Interviewer: The target is Peroxiredoxin-5: MQSRICTVAIPQFSRNLVRAFSKSANKMAPIKVGDKLPSIDLFEDSPANKINTGDLTSNKKVIIFAVPGAFTPGCSKTHLPGFVSNADSLKSDQGVNEIVCVSVNDPFVMSAWGKEHNTAGKVRMLADPSGLFVKSLELTIDLPPLGGLRAKRFSMVVENGEVKELNVEPDGTGLSCSLANNIGKH

The starting design is a 67-residue minibinder: SEREEMREFYLEMLEYFEKMMEAYEEFRKKYAEKGDEKYAEYFQKEKEEEKARYEEYERKLIELEAQ

Modelled complex:
Amino acid sequence: MQSRICTVAIPQFSRNLVRAFSKSANKMAPIKVGDKLPSIDLFEDSPANKINTGDLTSNKKVIIFAVPGAFTPGCSKTHLPGFVSNADSLKSDQGVNEIVCVSVNDPFVMSAWGKEHNTAGKVRMLADPSGLFVKSLELTIDLPPLGGLRAKRFSMVVENGEVKELNVEPDGTGLSCSLANNIGKH
Amino acid sequence: SEREEMREFYLEMLEYFEKMMEAYEEFRKKYAEKGDEKYAEYFQKEKEEEKARYEEYERKLIELEAQ
């Protein structure tokens, strides 16, 4: 159920963090390539500014990557900066219309984190404060030190609402297949 | 070592909670200057929650160092 097209590189620090819990959420399987992306409201800059994922991905090629938490070391040192530095080439060379970062955080925190990393014009910072979007994908991880339910680390390419590429970190937190330099490599 | 890995983890969490407190304080000031008391109070409460988490991990680090 949780297998992904992802070459596994297990970081030293993440091998004790993996705790998969599968409850009777029943028939819901994790999202996979070929699936239609669920249409869920995310938030940009404030709770008043809704960005619906169905609208976001309609008639567009969009990279969505998710992080376990804004301001955390791996996300701040590697994952987000990698997408920022590669944003222009991803847009020009692969025809990507938008690159969005999703995290289970409030939109104020996401905005502040984006400002710290100079994301304007490169990566849009979208909040999933209730975790509803990542839950709908079945790509959640429980991280009590960060406040509980969080997103697994992943990257995906969505074209006109259909998932075309999906790279989920096997342990949910690693810094390997979900990085920007792996987008579009098969 | 396992002890050094745990120490590094606690230090990273302390840095994270500090960044979160700083972000909420910036927003608290911004909304207080606008006269939006509801949002200013919201950010103050969020900052206090992060402070409590910071203090929790500070204690964990002290306990680890005492071993």
């Amino acid at each position: 159920m949780q297998s992904r097209i992802c070459t596994v590189a297990i970081p030293q620090f993440s091998r004790n963090l993996v705790r998969a819990f599968s409850k009777s959420a029943n028939k819901m399987a994790p999202i996979k390539v070929g699936d239609k992306l669920p249409s869920i409201d995310l938030f940009e800059d404030s709770p008043a500014n809704k960005i619906n994922t169905g609208d976001l991905t309609s008639n567009k090629k969009v990279i969505i990557f998710a992080v376990p938490g804004a301001f955390t070391p791996g996300c701040s040192k590697t994952h987000l900066p990698g997408f920022v530095s590669n944003a222009d080439s991803l847009k020009s060379d692969q025809g990507v219309n938008e690159i969005v970062c999703v995290s289970v955080n409030d939109p104020f925190v996401m905005s502040a984190w984006g400002k710290e990393h100079n994301t304007a014009g490169k990566v849009r910072m979208l909040a999933d404060p209730s975790g509803l979007f990542v839950k709908s994908l079945e790509l959640t991880i429980d991280l009590p030190p960060l406040g509980g339910l969080r997103a697994k680390r992943f990257s995906m390419v969505v074209e006109n609402g259909e998932v075309k590429e999906l790279n989920v970190e096997p342990d949910g937190t690693g810094l390997s297949c979900s990085l920007a330099n792996n987008i579009g490599k098969h | 070592s396992e002890r050094e890995e745990m120490r590094e983890f606690y230090l990273e969490m302390l840095e994270y909670f500090e960044k979160m407190m700083e972000a909420y304080e910036e927003f608290r000031k911004k909304y207080a200057e606008k006269g939006d008391e509801k949002y200013a109070e919201y950010f103050q409460k969020e900052k206090e929650e992060e402070k409590a988490r910071y203090e929790e991990y500070e204690r964990k680090l002290i306990e680890l160092e005492a071993q």

Where do they meet?

Designer: The binder's two helices cover a largely hydrophobic patch on the target, including loop residue F71 and helical residues F108, V109, A112, P145 and L146, with acidic D106 and E116 alongside. Every structure and binding effect here is computed, not measured.

Interviewer: What does the binder substitution M20L do?

Designer: It is predicted to strengthen binding greatly, and it enters the parent sequence. In the first helix, methionine rests against target V109, while leucine reaches F71 too. Its branched, less flexible side chain probably fits better between them, though binder E46 now sits near the like-charged target D106.

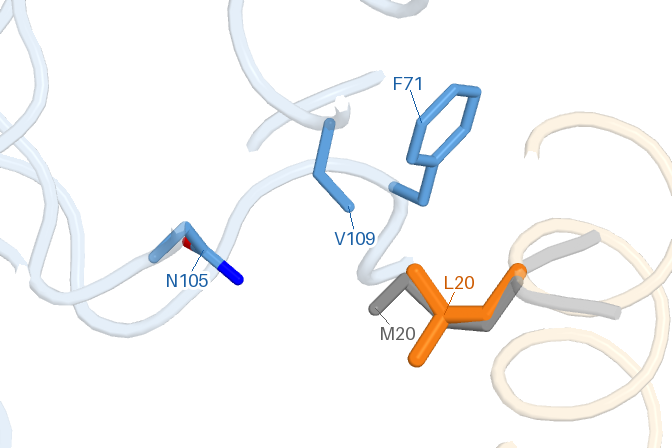
M20L beside target F71, N105 and V109, with the old side chain gray, the new orange and target residues blue. Here and below, any dashes link polar atoms that lie close in one sampled model; only those that persist from model to model count as bonds in the text.

Interviewer: And M13T?

Designer: Predicted affinity falls, so methionine stays. It lies against target P145, which threonine only grazes, suggesting this first-helix position needs a longer nonpolar side chain.

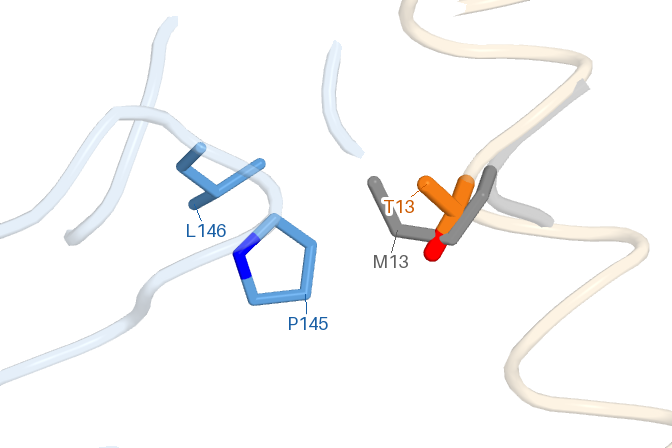
M13T with target P145 and L146.

Interviewer: What about F43N, in the second helix?

Designer: Predicted affinity rises sharply, and the substitution is kept. Both side chains touch target F108, but new contacts appear elsewhere: binder F27, Y31 and Y39 meet target S111, F108 and P47, respectively. Removing a bulky ring may let these aromatic neighbors settle closer.

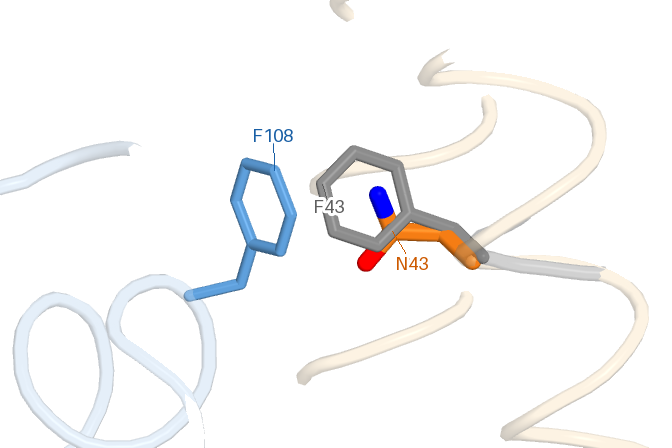
F43N by target F108, with the old binder laid onto the new pose.

Interviewer: How does Y16N fare?

Designer: It is predicted to be very harmful and is dropped. The first-helix tyrosine spans target F71, T72 and L146, and with asparagine the binder cannot be placed reliably. A small amide probably cannot replace that broad ring.

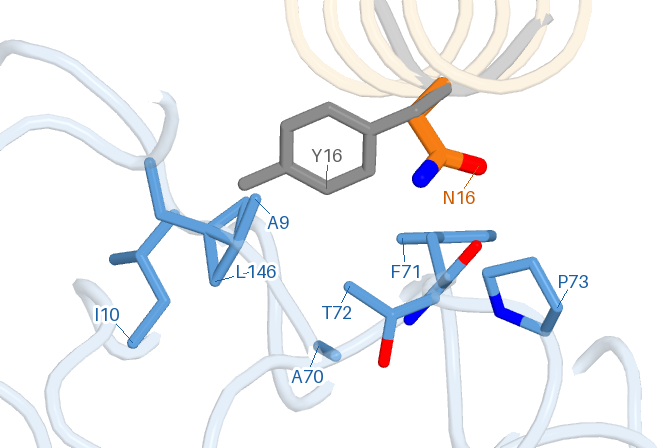
Y16N overlaid on the earlier pose, near target F71, T72 and L146.

Interviewer: And next door, F17A?

Designer: It is predicted to be harmless but brings no gain, so the parent sequence stands. Phenylalanine only brushes target P145, and alanine makes no lasting contact, so there seems little to lose.

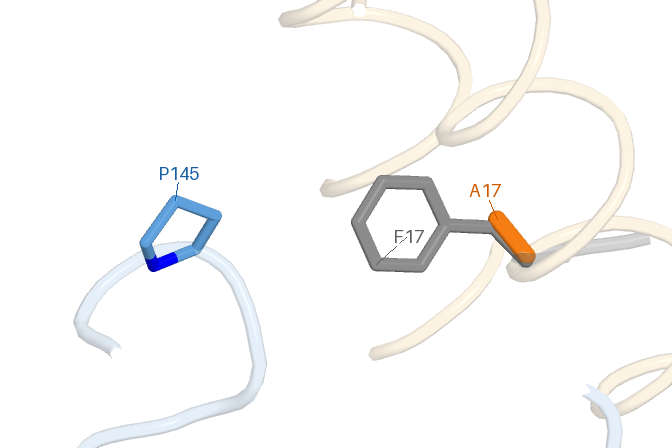
F17A near target P145.

Interviewer: What happens with L20W/F27L?

Designer: The pair is predicted to weaken binding severely and is discarded. In the parent's first helix, L20 contacts target F71 and V109, while F27 covers target F108, S111 and A112. The variant's placement is uncertain. Tryptophan may crowd its site, or leucine may cover too little, but this round cannot separate them.

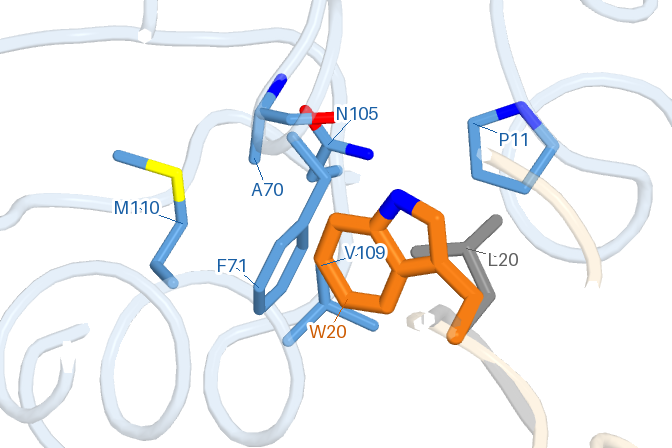
L20W overlaid on the earlier pose, near target F71, N105 and V109.

Interviewer: What does Y42K do in the second helix?

Designer: Predicted affinity falls steeply, so tyrosine remains. It hydrogen-bonds to target D106 and lies against both D106 and F108. Lysine keeps only the F108 contact, and binder A23 loses target F71. A positive charge near an aspartate apparently cannot replace a well-placed ring and hydroxyl.

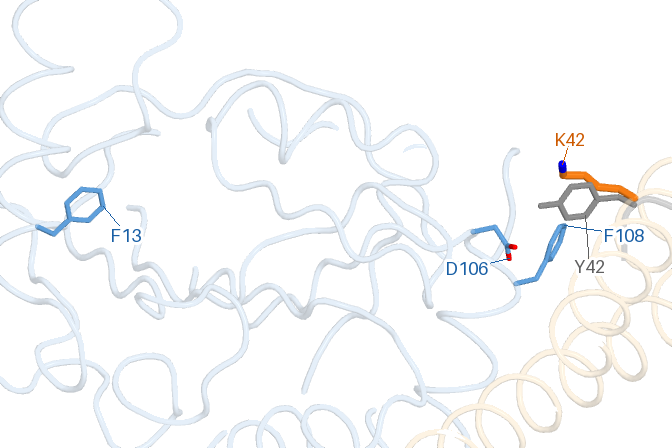
Y42K with target F13, D106 and F108.

Interviewer: And Y16N/F27Y together?

Designer: They are predicted to be very harmful, and neither is kept. The parent's rings contact the target around F71 and F108, whereas the variant has no dependable pose. Y16N alone does similar damage, so the effect of F27Y is unknown.

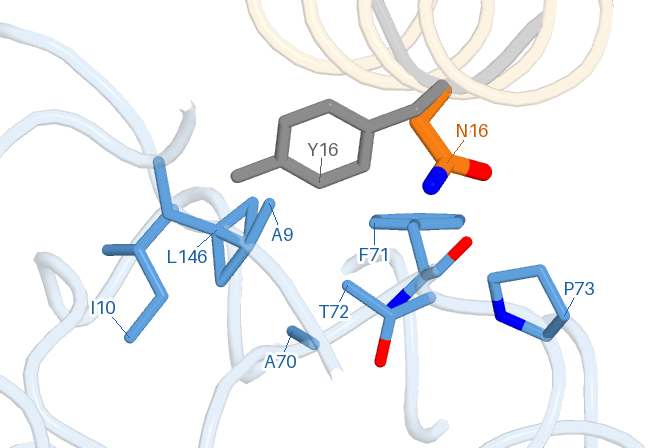
Y16N from this pair, overlaid on the earlier pose near target F71, T72 and L146.

Interviewer: What about E46D?

Designer: It is predicted to weaken binding greatly and is rejected. Either acid at this second-helix position puts negative charge near target D106, but with aspartate, binder Y42 also loses its hydrogen bond and packing there. The shorter acid may disturb that arrangement without relieving the repulsion.

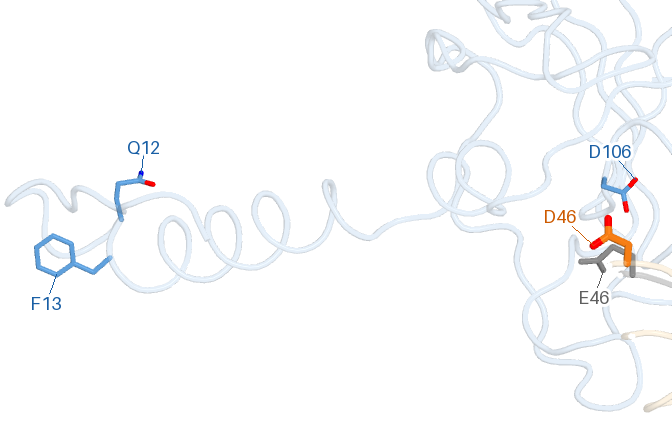
E46D with target Q12, F13 and D106.

Interviewer: How does Y42I compare with the parent sequence?

Designer: Predicted affinity falls a long way, and tyrosine stays. Isoleucine loses the contacts with target D106 and hardly reaches F108, suggesting that hydrophobicity alone is insufficient here.

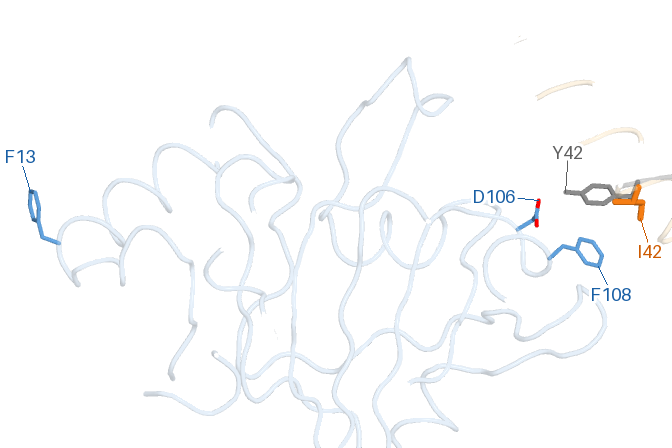
Y42I beside target F13, D106 and F108.

Interviewer: What comes of A23V/E46Q?

Designer: The pair is predicted to be helpful, and both join the parent sequence. In the first helix, valine keeps alanine's contact with target F71 and adds A112, although binder F27 lets go of target S111 and A112. Glutamine only skims target D106 and removes the like charge. Better packing, less repulsion or both could be responsible.

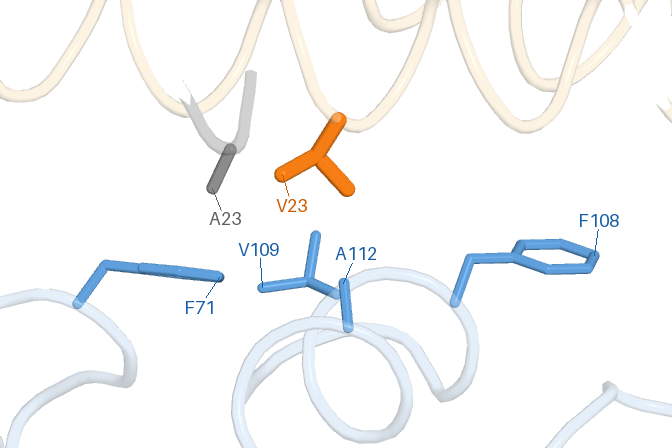
A23V among target F71, F108, V109 and A112.

Interviewer: And E65D?

Designer: Predicted affinity is about level, so it is not adopted. Neither acid, near the end of the second helix, holds a target contact.

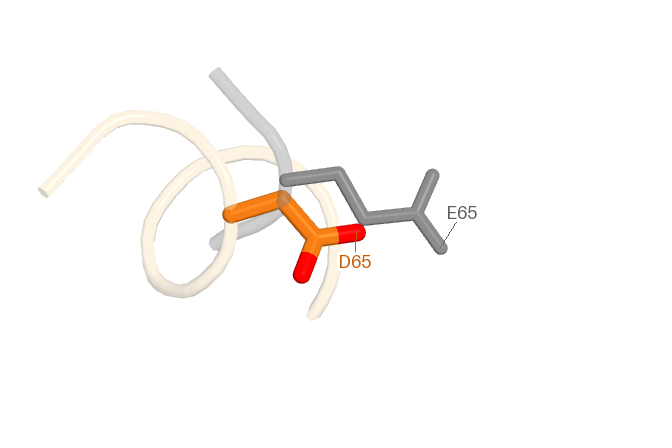
E65D, with no target residue close enough to draw.

Interviewer: What does Y16N do in the current parent sequence?

Designer: It is predicted to weaken binding and is left out. Asparagine hydrogen-bonds to the backbone of target F71, but tyrosine's packing against F71, T72 and L146 is gone. Binder R53 also loses its hydrogen bonds to the target backbone at P144 and P145. The new bond apparently cannot compensate.

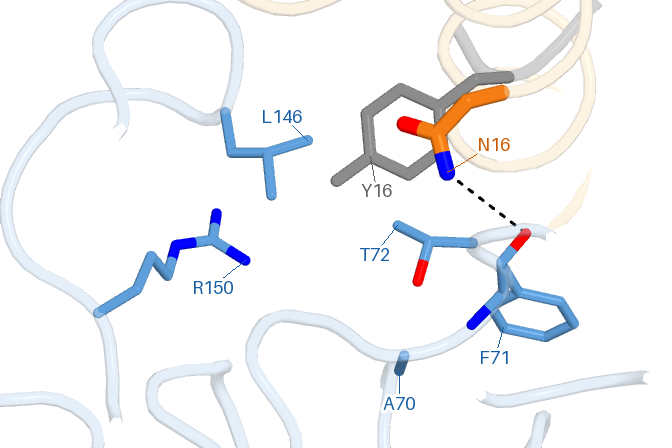
Y16N with target A70, F71, T72, L146 and R150.

Interviewer: What about E15D/E55Q?

Designer: Together they are predicted to be harmless, with no benefit to carry forward. These positions, one on each helix, make no stable target contact before or after.

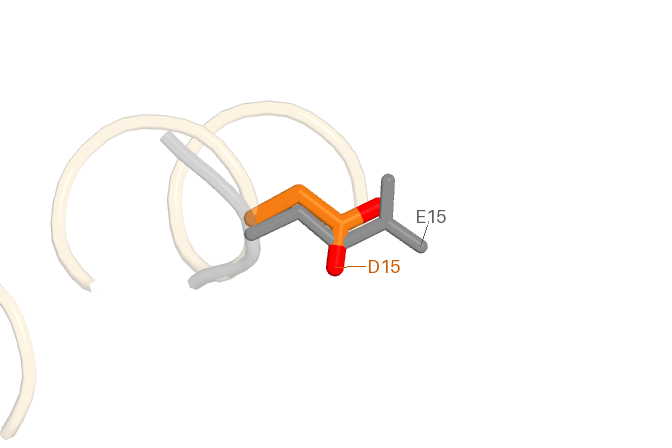
E15D, with no target residue within drawing distance.

Interviewer: And E33A?

Designer: Predicted affinity hardly moves, and the parent sequence is unchanged. Neither side chain at this first-helix position engages the target consistently.

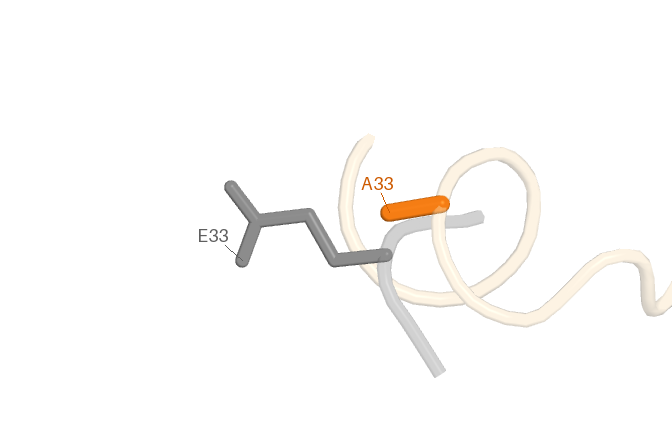
E33A, with no target residue near enough to show.

Interviewer: How does R53I fare?

Designer: It is predicted to be harmful, so arginine stays. From the second helix, arginine donates hydrogen bonds to the backbone of target P144 and P145, which isoleucine's side chain cannot do. Binder M13 also loses target P145, and binder L20 loses target F71, so arginine may help seat the wider interface.

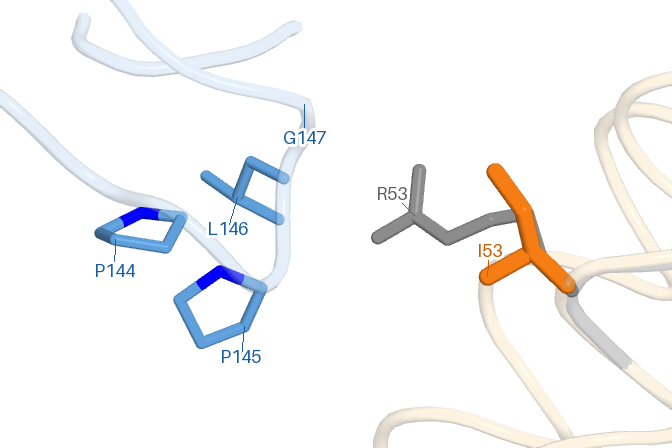
R53I beside target P144, P145, L146 and G147.

Interviewer: And F9L/Y16N?

Designer: Predicted affinity falls, and both are set aside. Binder F9, in the first helix, touches the target's N16 and P145, while leucine holds neither. The binder's new asparagine trades ring packing for hydrogen bonds to the backbone of target A70 and F71, and binder R53 again loses its bonds. Since Y16N alone is also predicted to be harmful, the share due to F9L is unclear.

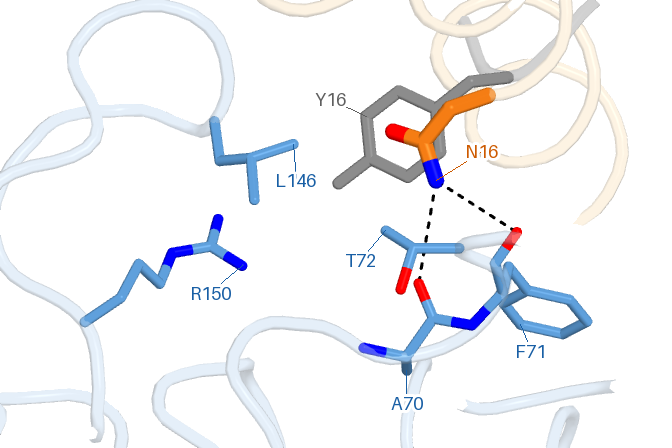
Y16N from this pair, with target A70, F71, T72, L146 and R150.

Interviewer: Which design comes out best overall?

Designer: The one carrying M20L/A23V/F43N/E46Q. Its predicted affinity is far above the starting design's, and its interface is modelled with confidence. Its sequence is: SEREEMREFYLEMLEYFEKLMEVYEEFRKKYAEKGDEKYAEYNQKQKEEEKARYEEYERKLIELEAQ

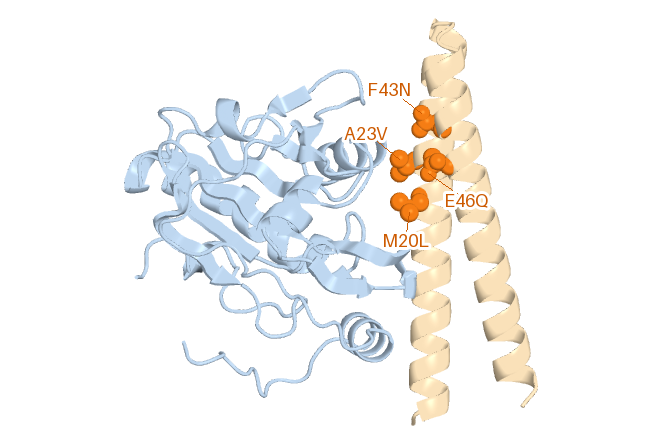
The whole final complex, with the target pale blue, the binder pale orange and side chains that differ from the start as orange spheres.

Interviewer: So what does this target want from a binder?

Designer: The predictions favor close hydrophobic packing around target F71 and V109, with tyrosine at binder position 16 and leucine at 20. Near target P145, they favor a long nonpolar side chain at binder position 13 and arginine at 53 to bond with the target backbone. At target D106 and F108, they favor tyrosine's ring and hydroxyl at binder position 42, and the smaller asparagine at 43 among aromatic neighbors. Valine at 23 and neutral glutamine at 46 are supported only as a pair.

They argue against replacing either of those tyrosines, shortening M13, removing R53, placing aspartate at 46 or combining L20W with F27L. The substitutions tried at binder positions 15, 17, 33, 55 and 65, which have little or no target contact, leave predicted binding about the same.